Designing a minibinder against a long-chain-fatty-acid--CoA ligase

One aspartate gives this site its character: it meets a tryptophan and two arginines of the starting binder at once. It belongs to the target, a long-chain-fatty-acid--CoA ligase from Bacillota, shown here as what may be a single domain. All structures and binding changes below are computed, not measured.

Target: MIVVDEHGNRCADEQAGEILIHGPILMDGYDGLRDADPFVSMDGKRYFRSADIGKIDANGNLVVLYRRDHLLKINGYFVDPHEIEDAVLSLPDIKEAIALQDEEGRLCLIVSVKQHKRQEDIKKEITGPLETLDRWYRPKRILLIHEFPKNEMKKTDRNALKRLINSRPNGLLAEWSL

Starting binder: MSKETLIEILKILLDLVKNHNVDLYIIRRWIARSLRKYYLKEGPESYKKIKSKVEDLQDVKDKDEFIKILEEIIKKLE

Predicted structure:
């Protein structure tokens, strides 16, 4: 395994970069049909792209760098909300997705869609991808809203979202659980 | 991602678990991301066949048990 910078150059020990994994049982170098995501070829070797940022420490151990200030604490587990958001943001119909905790500590996923669709169709579309997550990553509450609230800088207003999930505001189209 | 690509990734991650000191939580995250891409391409019925074994992986803390279950998942896909 190696760590590479944004230019594809190998990082030194303790330097942060993208984690790439090559197993000793894999064939080095392959035709272009095998270089597509999630693989990359480098120096005649084929690597699995982890899509995580990490480093090799001074002892040769892999250290994955979490953004610890963004982690949620759910029933004694630390949950990275980006794992949940990314599970549904890959879907073509999903416009925005944010994972938050409500006042009762429940994991909530708020979504909006690019085009109006039936609630049942959106539910079917996102359920499968969410079920691929580890059990404690699965939202207790899923909220479909028309549009994410924006602040004066046209960025998502996370405080307004927190108020929405803890109250019964206008703009909630649907709510369900897994 | 195709079934063949998923199998290749799972074998890479299996080798990583066998030969390096890596947190199993991290390995499970990479497996889950790959399984999601597999689900999206091949459909829910393809994932349904391995779902029970994937769920067995979620609570495993023992490295040897993790390796055994991951090998079973690969075998079910092959």
């Amino acid at each position: 395994m190696i760590v590479v910078d944004e230019h594809g150059n190998r990082c030194a020990d303790e330097q942060a970069g993208e984690i790439l994994i090559h197993g000793p049982i894999l064939m080095d170098g392959y035709d272009g049909l095998r270089d597509a995501d999630p693989f990359v070829s480098m120096d005649g070797k084929r690597y699995f792209r982890s899509a995580d940022i990490g480093k090799i420490d001074a002892n040769g151990n892999l250290v994955v760098l979490y953004r610890r200030d963004h982690l949620l604490k759910i029933n004694g587990y630390f949950v990275d909300p980006h794992e949940i958001e990314d599970a549904v943001l890959s879907l073509p119909d999903i416009k925005e997705a944010i994972a938050l905790q409500d006042e009762e500590g429940r994991l909530c996923l708020i979504v909006s869609v690019k085009q109006h669709k039936r609630q049942e169709d959106i539910k079917k579309e996102i359920t499968g991808p969410l079920e691929t997550l580890d059990r404690w990553y699965r939202p207790k509450r899923i909220l479909l809203i028309h549009e994410f609230p924006k602040n004066e800088m046209k960025k998502t207003d996370r405080n307004a979202l927190k108020r929405l999930i803890n109250s019964r505001p206008n703009g909630l189209l649907a709510e369900w659980s897994l | 991602m195709s079934k063949e690509t998923l199998i290749e990734i799972l074998k890479i991650l299996l080798d990583l678990v066998k030969n390096h000191n890596v947190d199993l939580y991290i390995i499970r995250r990479w497996i889950a991301r790959s399984l999601r891409k597999y689900y999206l391409k091949e459909g829910p019925e393809s994932y349904k066949k391995i779902k029970s074994k994937v769920e067995d992986l979620q609570d495993v803390k023992d490295k040897d048990e993790f390796i055994k279950i991951l090998e079973e998942i690969i075998k079910k896909l092959e």

The aspartate is Asp52, and its partners, Arg29, Trp30 and Arg33, lie on the binder's second helix. The first helix covers target Ile21, Phe39 and Phe48, while the third follows target Glu131 to Arg138. Each design mutates the template, the best binder so far, and is compared with it.

Design 1. Ile9Val shortens a first-helix residue touching target Pro38, Phe39 and Phe48. Gln58Tyr replaces a third-helix residue that contacts target Asp134 and the Arg135 backbone. Scoring the pair suggests better binding. Val9 keeps both phenylalanines, while Tyr58 lies against target Leu133 and Asp134 and hydrogen-bonds to the Thr132 backbone. A ring with a polar tip may suit this mixed surface, though either mutation could be responsible. Both enter the template.

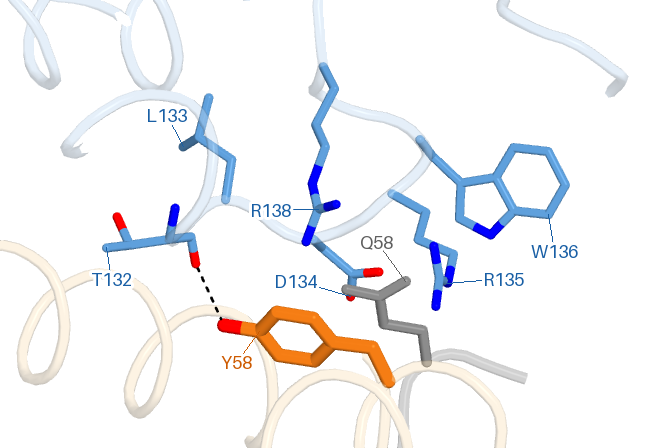
Gln58Tyr beside target Thr132 to Trp136 and Arg138, with the old side chain gray, the new one orange and target residues blue. Only one of the repeated predictions is pictured each time, with dashes for its possible hydrogen bonds; the text follows the consensus of the predictions, so the two can differ.

Design 2. Leu40Phe enlarges a second-helix residue that only grazes target Ser90, Leu91 and Pro129. Tyr47Phe removes the hydroxyl from a third-helix ring resting on target Thr132. Per the calculation, the pair appears to compromise binding. Phe40 settles against its three neighbors and target Ala87, and Phe47 touches target Glu131 and Thr132. The added packing does not explain the decline, and neither mutation is kept.

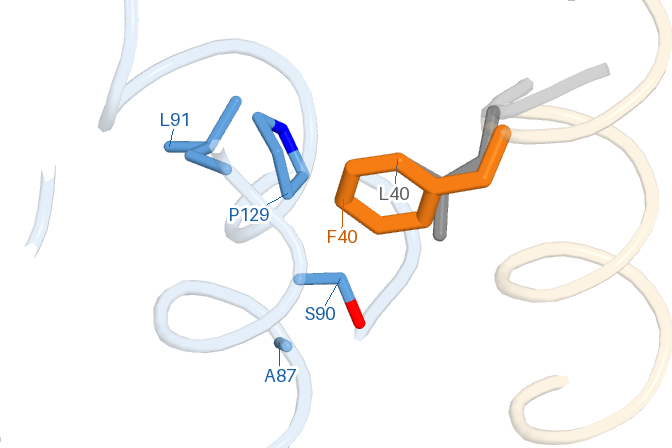
Leu40Phe among target Ala87, Ser90, Leu91 and Pro129.

Design 3. Tyr47Phe now comes alone, again altering the ring on target Thr132. Per the model, it probably lowers affinity. Phe47 retains that contact, so the cause is unclear, but this mutation could account for the result of design 2. Tyr47 stays.

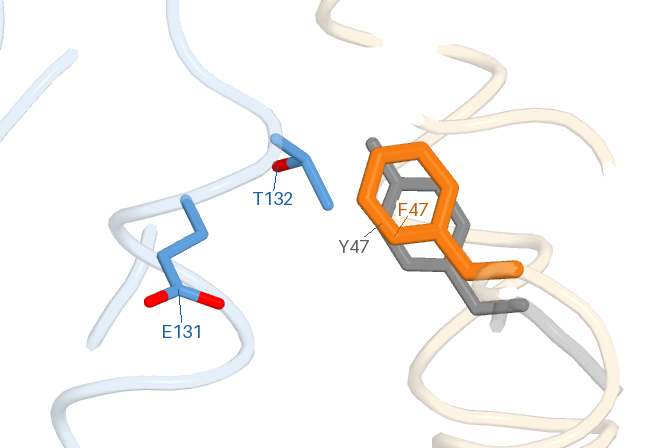
Tyr47Phe next to target Glu131 and Thr132.

Design 4. Glu8Asp shortens a first-helix residue that lies on target Phe39 and pairs with Arg46. Glu55Gln neutralizes the third-helix partner of target Arg135 and Arg138. With these two, predicted binding suffers. Asp8 leaves both partners for target Ile25, and Gln55 holds just a hydrogen bond to Arg138. Lost cover over Phe39 may contribute, but the effects cannot be separated. The template is unchanged.

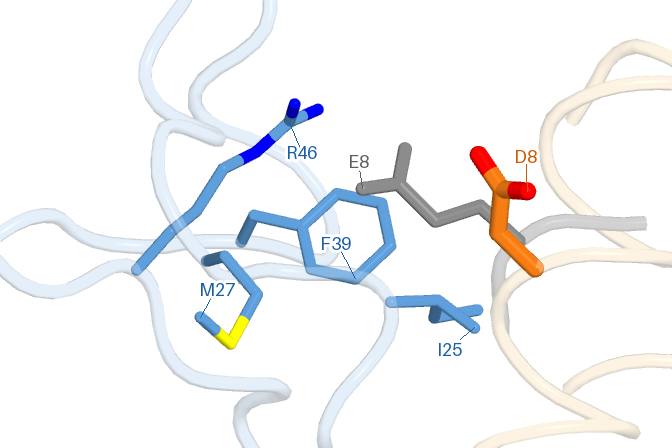
Glu8Asp with target Ile25, Met27, Phe39 and Arg46.

Design 5. Glu8Leu makes the neighbor of target Phe39 and Arg46 nonpolar, while Arg28Lys changes the second-helix residue paired with target Asp134. If both go ahead, the template is expected to be roughly matched. Leu8 nestles against target Ile25, Tyr30, Leu33 and Phe39, whereas Lys28 finds no lasting partner. Hydrophobic contact may offset the two missing salt bridges, or they may matter little. Neither mutation is adopted.

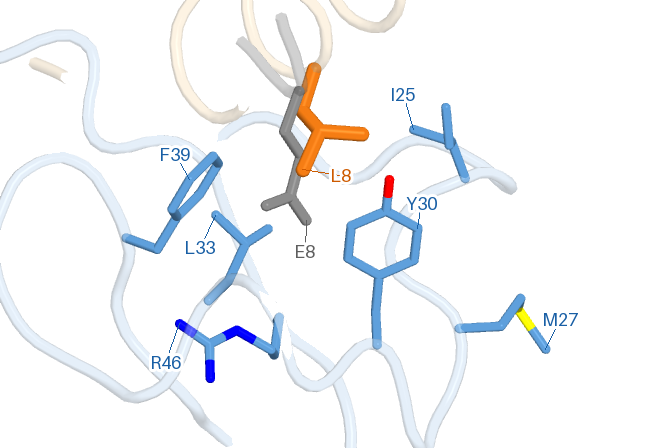
Glu8Leu with target Ile25, Met27, Tyr30, Leu33, Phe39 and Arg46.

Design 6. Tyr39Phe takes the hydroxyl from a second-helix ring lying over target Gly128, Pro129 and Thr132. If it is made, binding is predicted to be poorer. The new ring touches the same residues, which leaves the loss unexplained, although a hydroxyl may be more comfortable facing water. The binder keeps Tyr39.

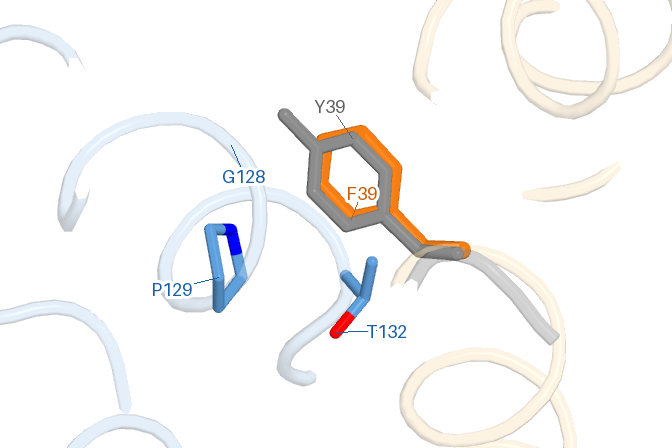
Tyr39Phe over target Gly128, Pro129 and Thr132.

Design 7. Arg28Tyr and Arg29Tyr remove adjacent charges from the second helix. Arg28 pairs with target Asp134, and Arg29 pairs with target Asp52 while touching Tyr66 and Glu83. Scoring the two suggests poorer binding. The binder shifts, bringing Tyr28 to target Phe78 and Tyr29 to target Arg67, and its Arg33 loses the salt bridge to target Glu83. Positive charge probably helps position this helix on the acidic patch. Both arginines remain.

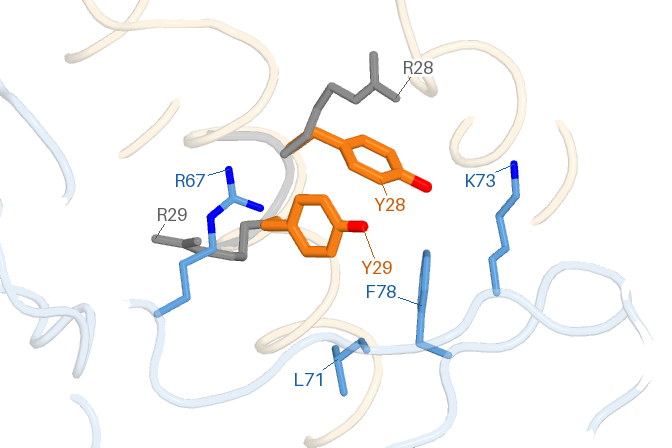
Arg28Tyr and Arg29Tyr, with the old binder laid onto the new pose, near target Arg67, Leu71, Lys73 and Phe78.

Design 8. Lys37Tyr replaces a second-helix lysine that forms a salt bridge with target Asp37. Per the calculation, it appears to compromise binding severely. Tyr37 presses onto target Pro38 and Phe48, while binder Met1 and Thr5 lose Pro38 and binder Glu8 loses target Phe39. Besides giving up a charge pair, the ring seems to crowd the first helix out of its place. Lys37 is retained.

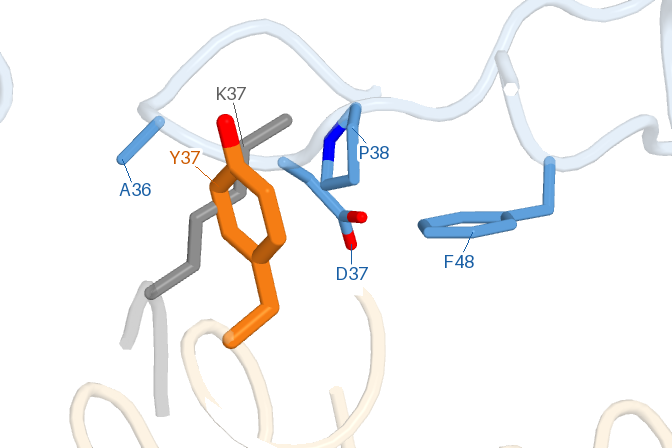
Lys37Tyr beside target Ala36, Asp37, Pro38 and Phe48.

Design 9. Ile26Tyr enlarges the second-helix residue on target Val64. Trp30Gln removes a ring that covers target Ile19, Ile21, Phe48 and Ser50 and hydrogen-bonds to Asp52. Per the model, the pair probably lowers affinity. Both new residues hydrogen-bond to Asp52, and Gln30 also bonds to the Ser50 backbone, but it reaches neither the isoleucines nor Phe48. Polar contacts seem a poor substitute for that hydrophobic cover, though Tyr26 may share the cost. The template stands.

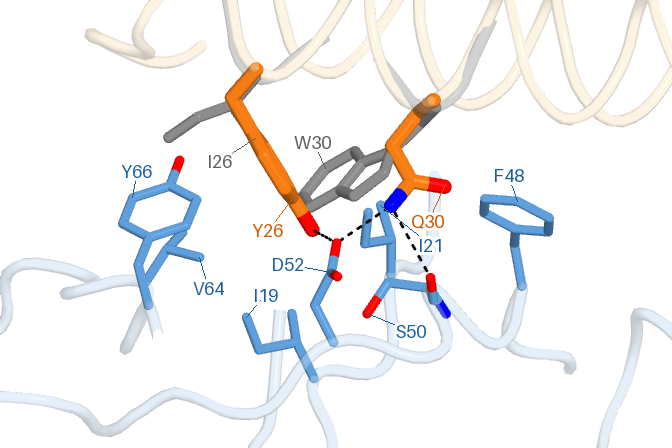
Trp30Gln and Ile26Tyr with target Ile19, Ile21, Phe48, Ser50, Asp52, Val64 and Tyr66.

Design 10. Trp30Ser puts a much smaller residue in the same spot, and Tyr58Gln restores the starting residue beside target Thr132, Leu133 and Asp134. Here predicted binding suffers badly. Ser30 touches only target Phe48, and binder Ile12 loses target Ile21, Gly23 and Phe48. Gln58 hydrogen-bonds to target Arg138 and the Thr132 and Leu133 backbone. As in design 9, lost hydrophobic packing is a plausible cause, although Trp30 is never changed alone. Both rings stay.

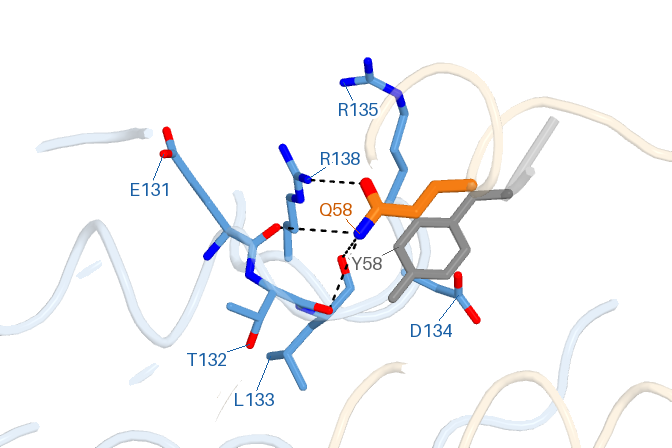
Tyr58Gln along target Glu131 to Arg135 and Arg138.

Design 11. Ala32Leu extends a second-helix residue that scarcely reaches target Thr132 and Asp134. Glu55Arg reverses the charge facing target Arg135 and Arg138. If these go ahead, the template is expected to remain the better binder. Leu32 leans on Asp134 but cannot hydrogen-bond with its side chain, and Arg55 makes no stable contact, plausibly because like charges repel. Neither is carried forward.

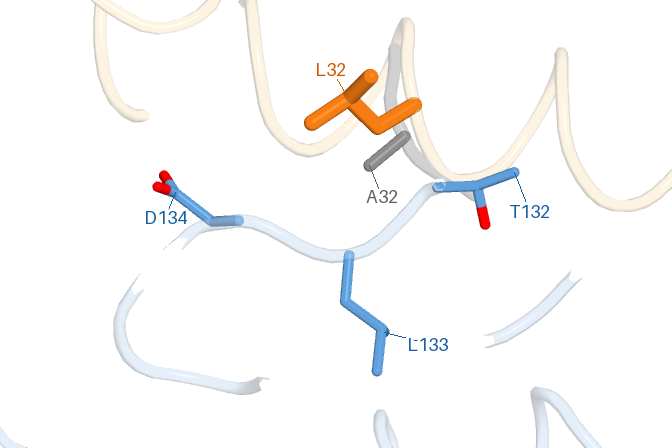
Ala32Leu near target Thr132, Leu133 and Asp134.

Design 12. Ala32Gln lengthens the same alanine near target Thr132 and Asp134, and Leu40Phe revisits the leucine skimming target Ser90, Leu91 and Pro129. If both are made, binding is predicted to be better. Gln32 rests on target Leu133 and Tyr137 and hydrogen-bonds to the Asp134 backbone. Phe40 again contacts Ala87, Ser90, Leu91 and Pro129. Both seem to fill underused space, and the gain belongs to the pair. They join the template.

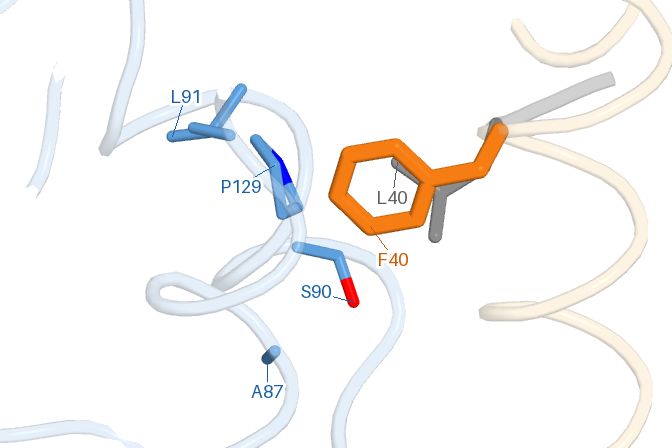
Leu40Phe with target Ala87, Ser90, Leu91 and Pro129.

Design 13. Leu13Phe enlarges a first-helix residue on target Phe48, and Lys61Asp reverses the charge of a loop residue with no regular target partner. Scoring them suggests poorer binding. Phe13 still touches Phe48, but binder Ile12 no longer does, and Asp61 merely brushes target Arg135. The larger ring may crowd its neighbor, though the charge swap could also matter. Both are dropped.

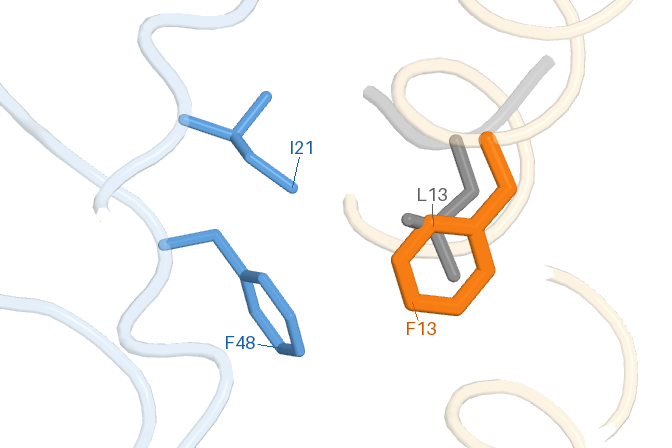
Leu13Phe beside target Ile21 and Phe48.

Design 14. Glu55Asn shortens and neutralizes the residue that forms salt bridges with target Arg135 and Arg138. Per the calculation, it appears to boost binding. Asn55 lies against Arg135 and hydrogen-bonds to Arg138, and binder Tyr47 gains contact with target Glu131. Gln55 in design 4 is also neutral but lacks the Arg135 contact, so a compact fit may count for more than charge. Asn55 enters the template.

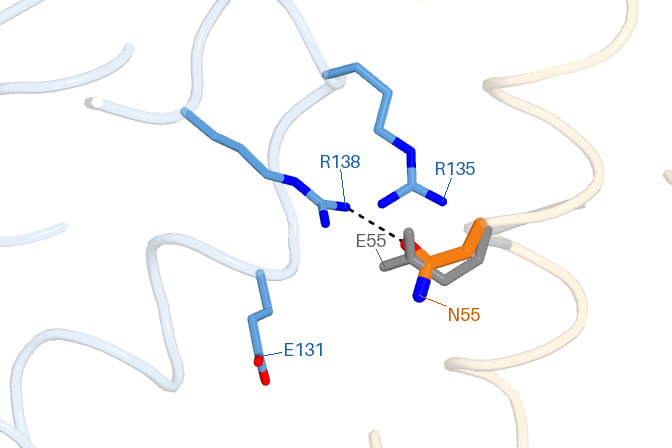
Glu55Asn with target Glu131, Arg135 and Arg138.

Design 15. Tyr38Phe alters a second-helix residue with no consistent target contact. Tyr47Phe returns, on a template where Tyr47 touches target Glu131 and Thr132 and hydrogen-bonds to the Glu131 backbone. Per the model, the pair probably leaves affinity about the same. Phe38 remains uninvolved, and Phe47 keeps the packing without the hydrogen bond. Set against design 3, this suggests that the hydroxyl's value depends on the surrounding sequence. Both tyrosines stay.

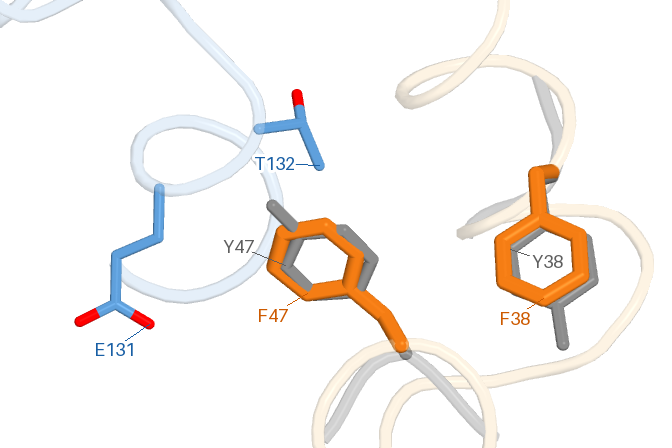
Tyr47Phe and Tyr38Phe, with target Glu131 and Thr132.

Design 16. Leu16Val trims the first-helix residue on target Ile21. Gln32Ser shortens the residue touching target Leu133, Tyr137 and the Asp134 backbone. With this pair, predicted binding is essentially unaffected. Val16 only skims target Met1 and Ile21, while Ser32 hydrogen-bonds to the target's Thr132 backbone. Position 32 may accept different polar residues that can reach backbone. The template is retained.

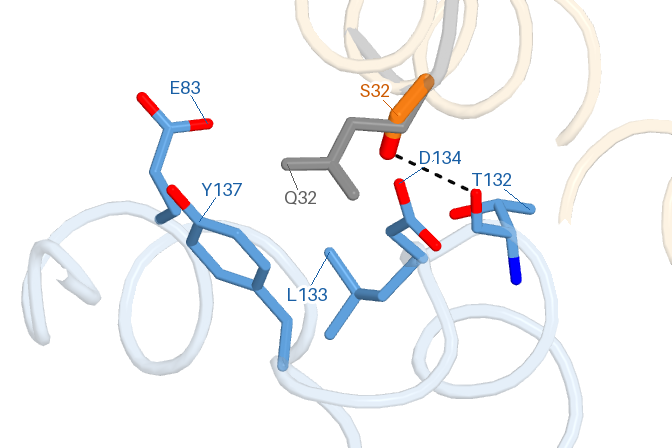
Gln32Ser with target Glu83, Thr132, Leu133, Asp134 and Tyr137.

The best binder overall is design 14, carrying Ile9Val, Ala32Gln, Leu40Phe, Glu55Asn and Gln58Tyr. It is predicted to bind far better than the start, and its interface is modelled with confidence.

Final binder: MSKETLIEVLKILLDLVKNHNVDLYIIRRWIQRSLRKYYFKEGPESYKKIKSKVNDLYDVKDKDEFIKILEEIIKKLE

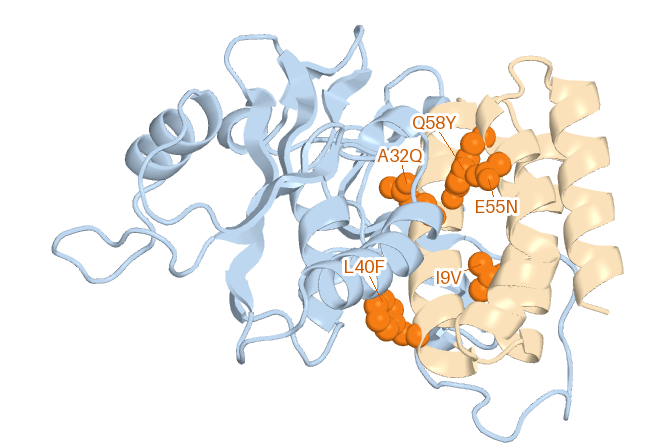
The whole final complex, with the target pale blue, the binder pale orange and the side chains that differ from the start as orange spheres.

The predictions favor a binder centered on Trp30, which covers target Ile19, Ile21 and Phe48 while hydrogen-bonding to Asp52. Around it they favor positive charge: Arg29 and Arg33 for target Asp52 and Glu83, and Lys37 for target Asp37. Aliphatic residues at binder positions 9, 12 and 13 suit the hydrophobic surface around target Phe48, and position 8 does best with a side chain that reaches target Phe39.

Along target Glu131 to Arg138, the favored residues are neutral hydrogen bonders: Gln or perhaps Ser at 32, Asn at 55 and Tyr at 58. The binder's Phe40 and Tyr39 cover the region around target Pro129, and tyrosine is the safer choice at 47. Of the retained mutations, only Asn55 has support on its own. The predictions argue against a ring at binder position 37 and phenylalanine at 39. Less directly, from paired mutations, they discourage shrinking Trp30, replacing both arginines at 28 and 29, enlarging Leu13, or placing a positive charge at 55.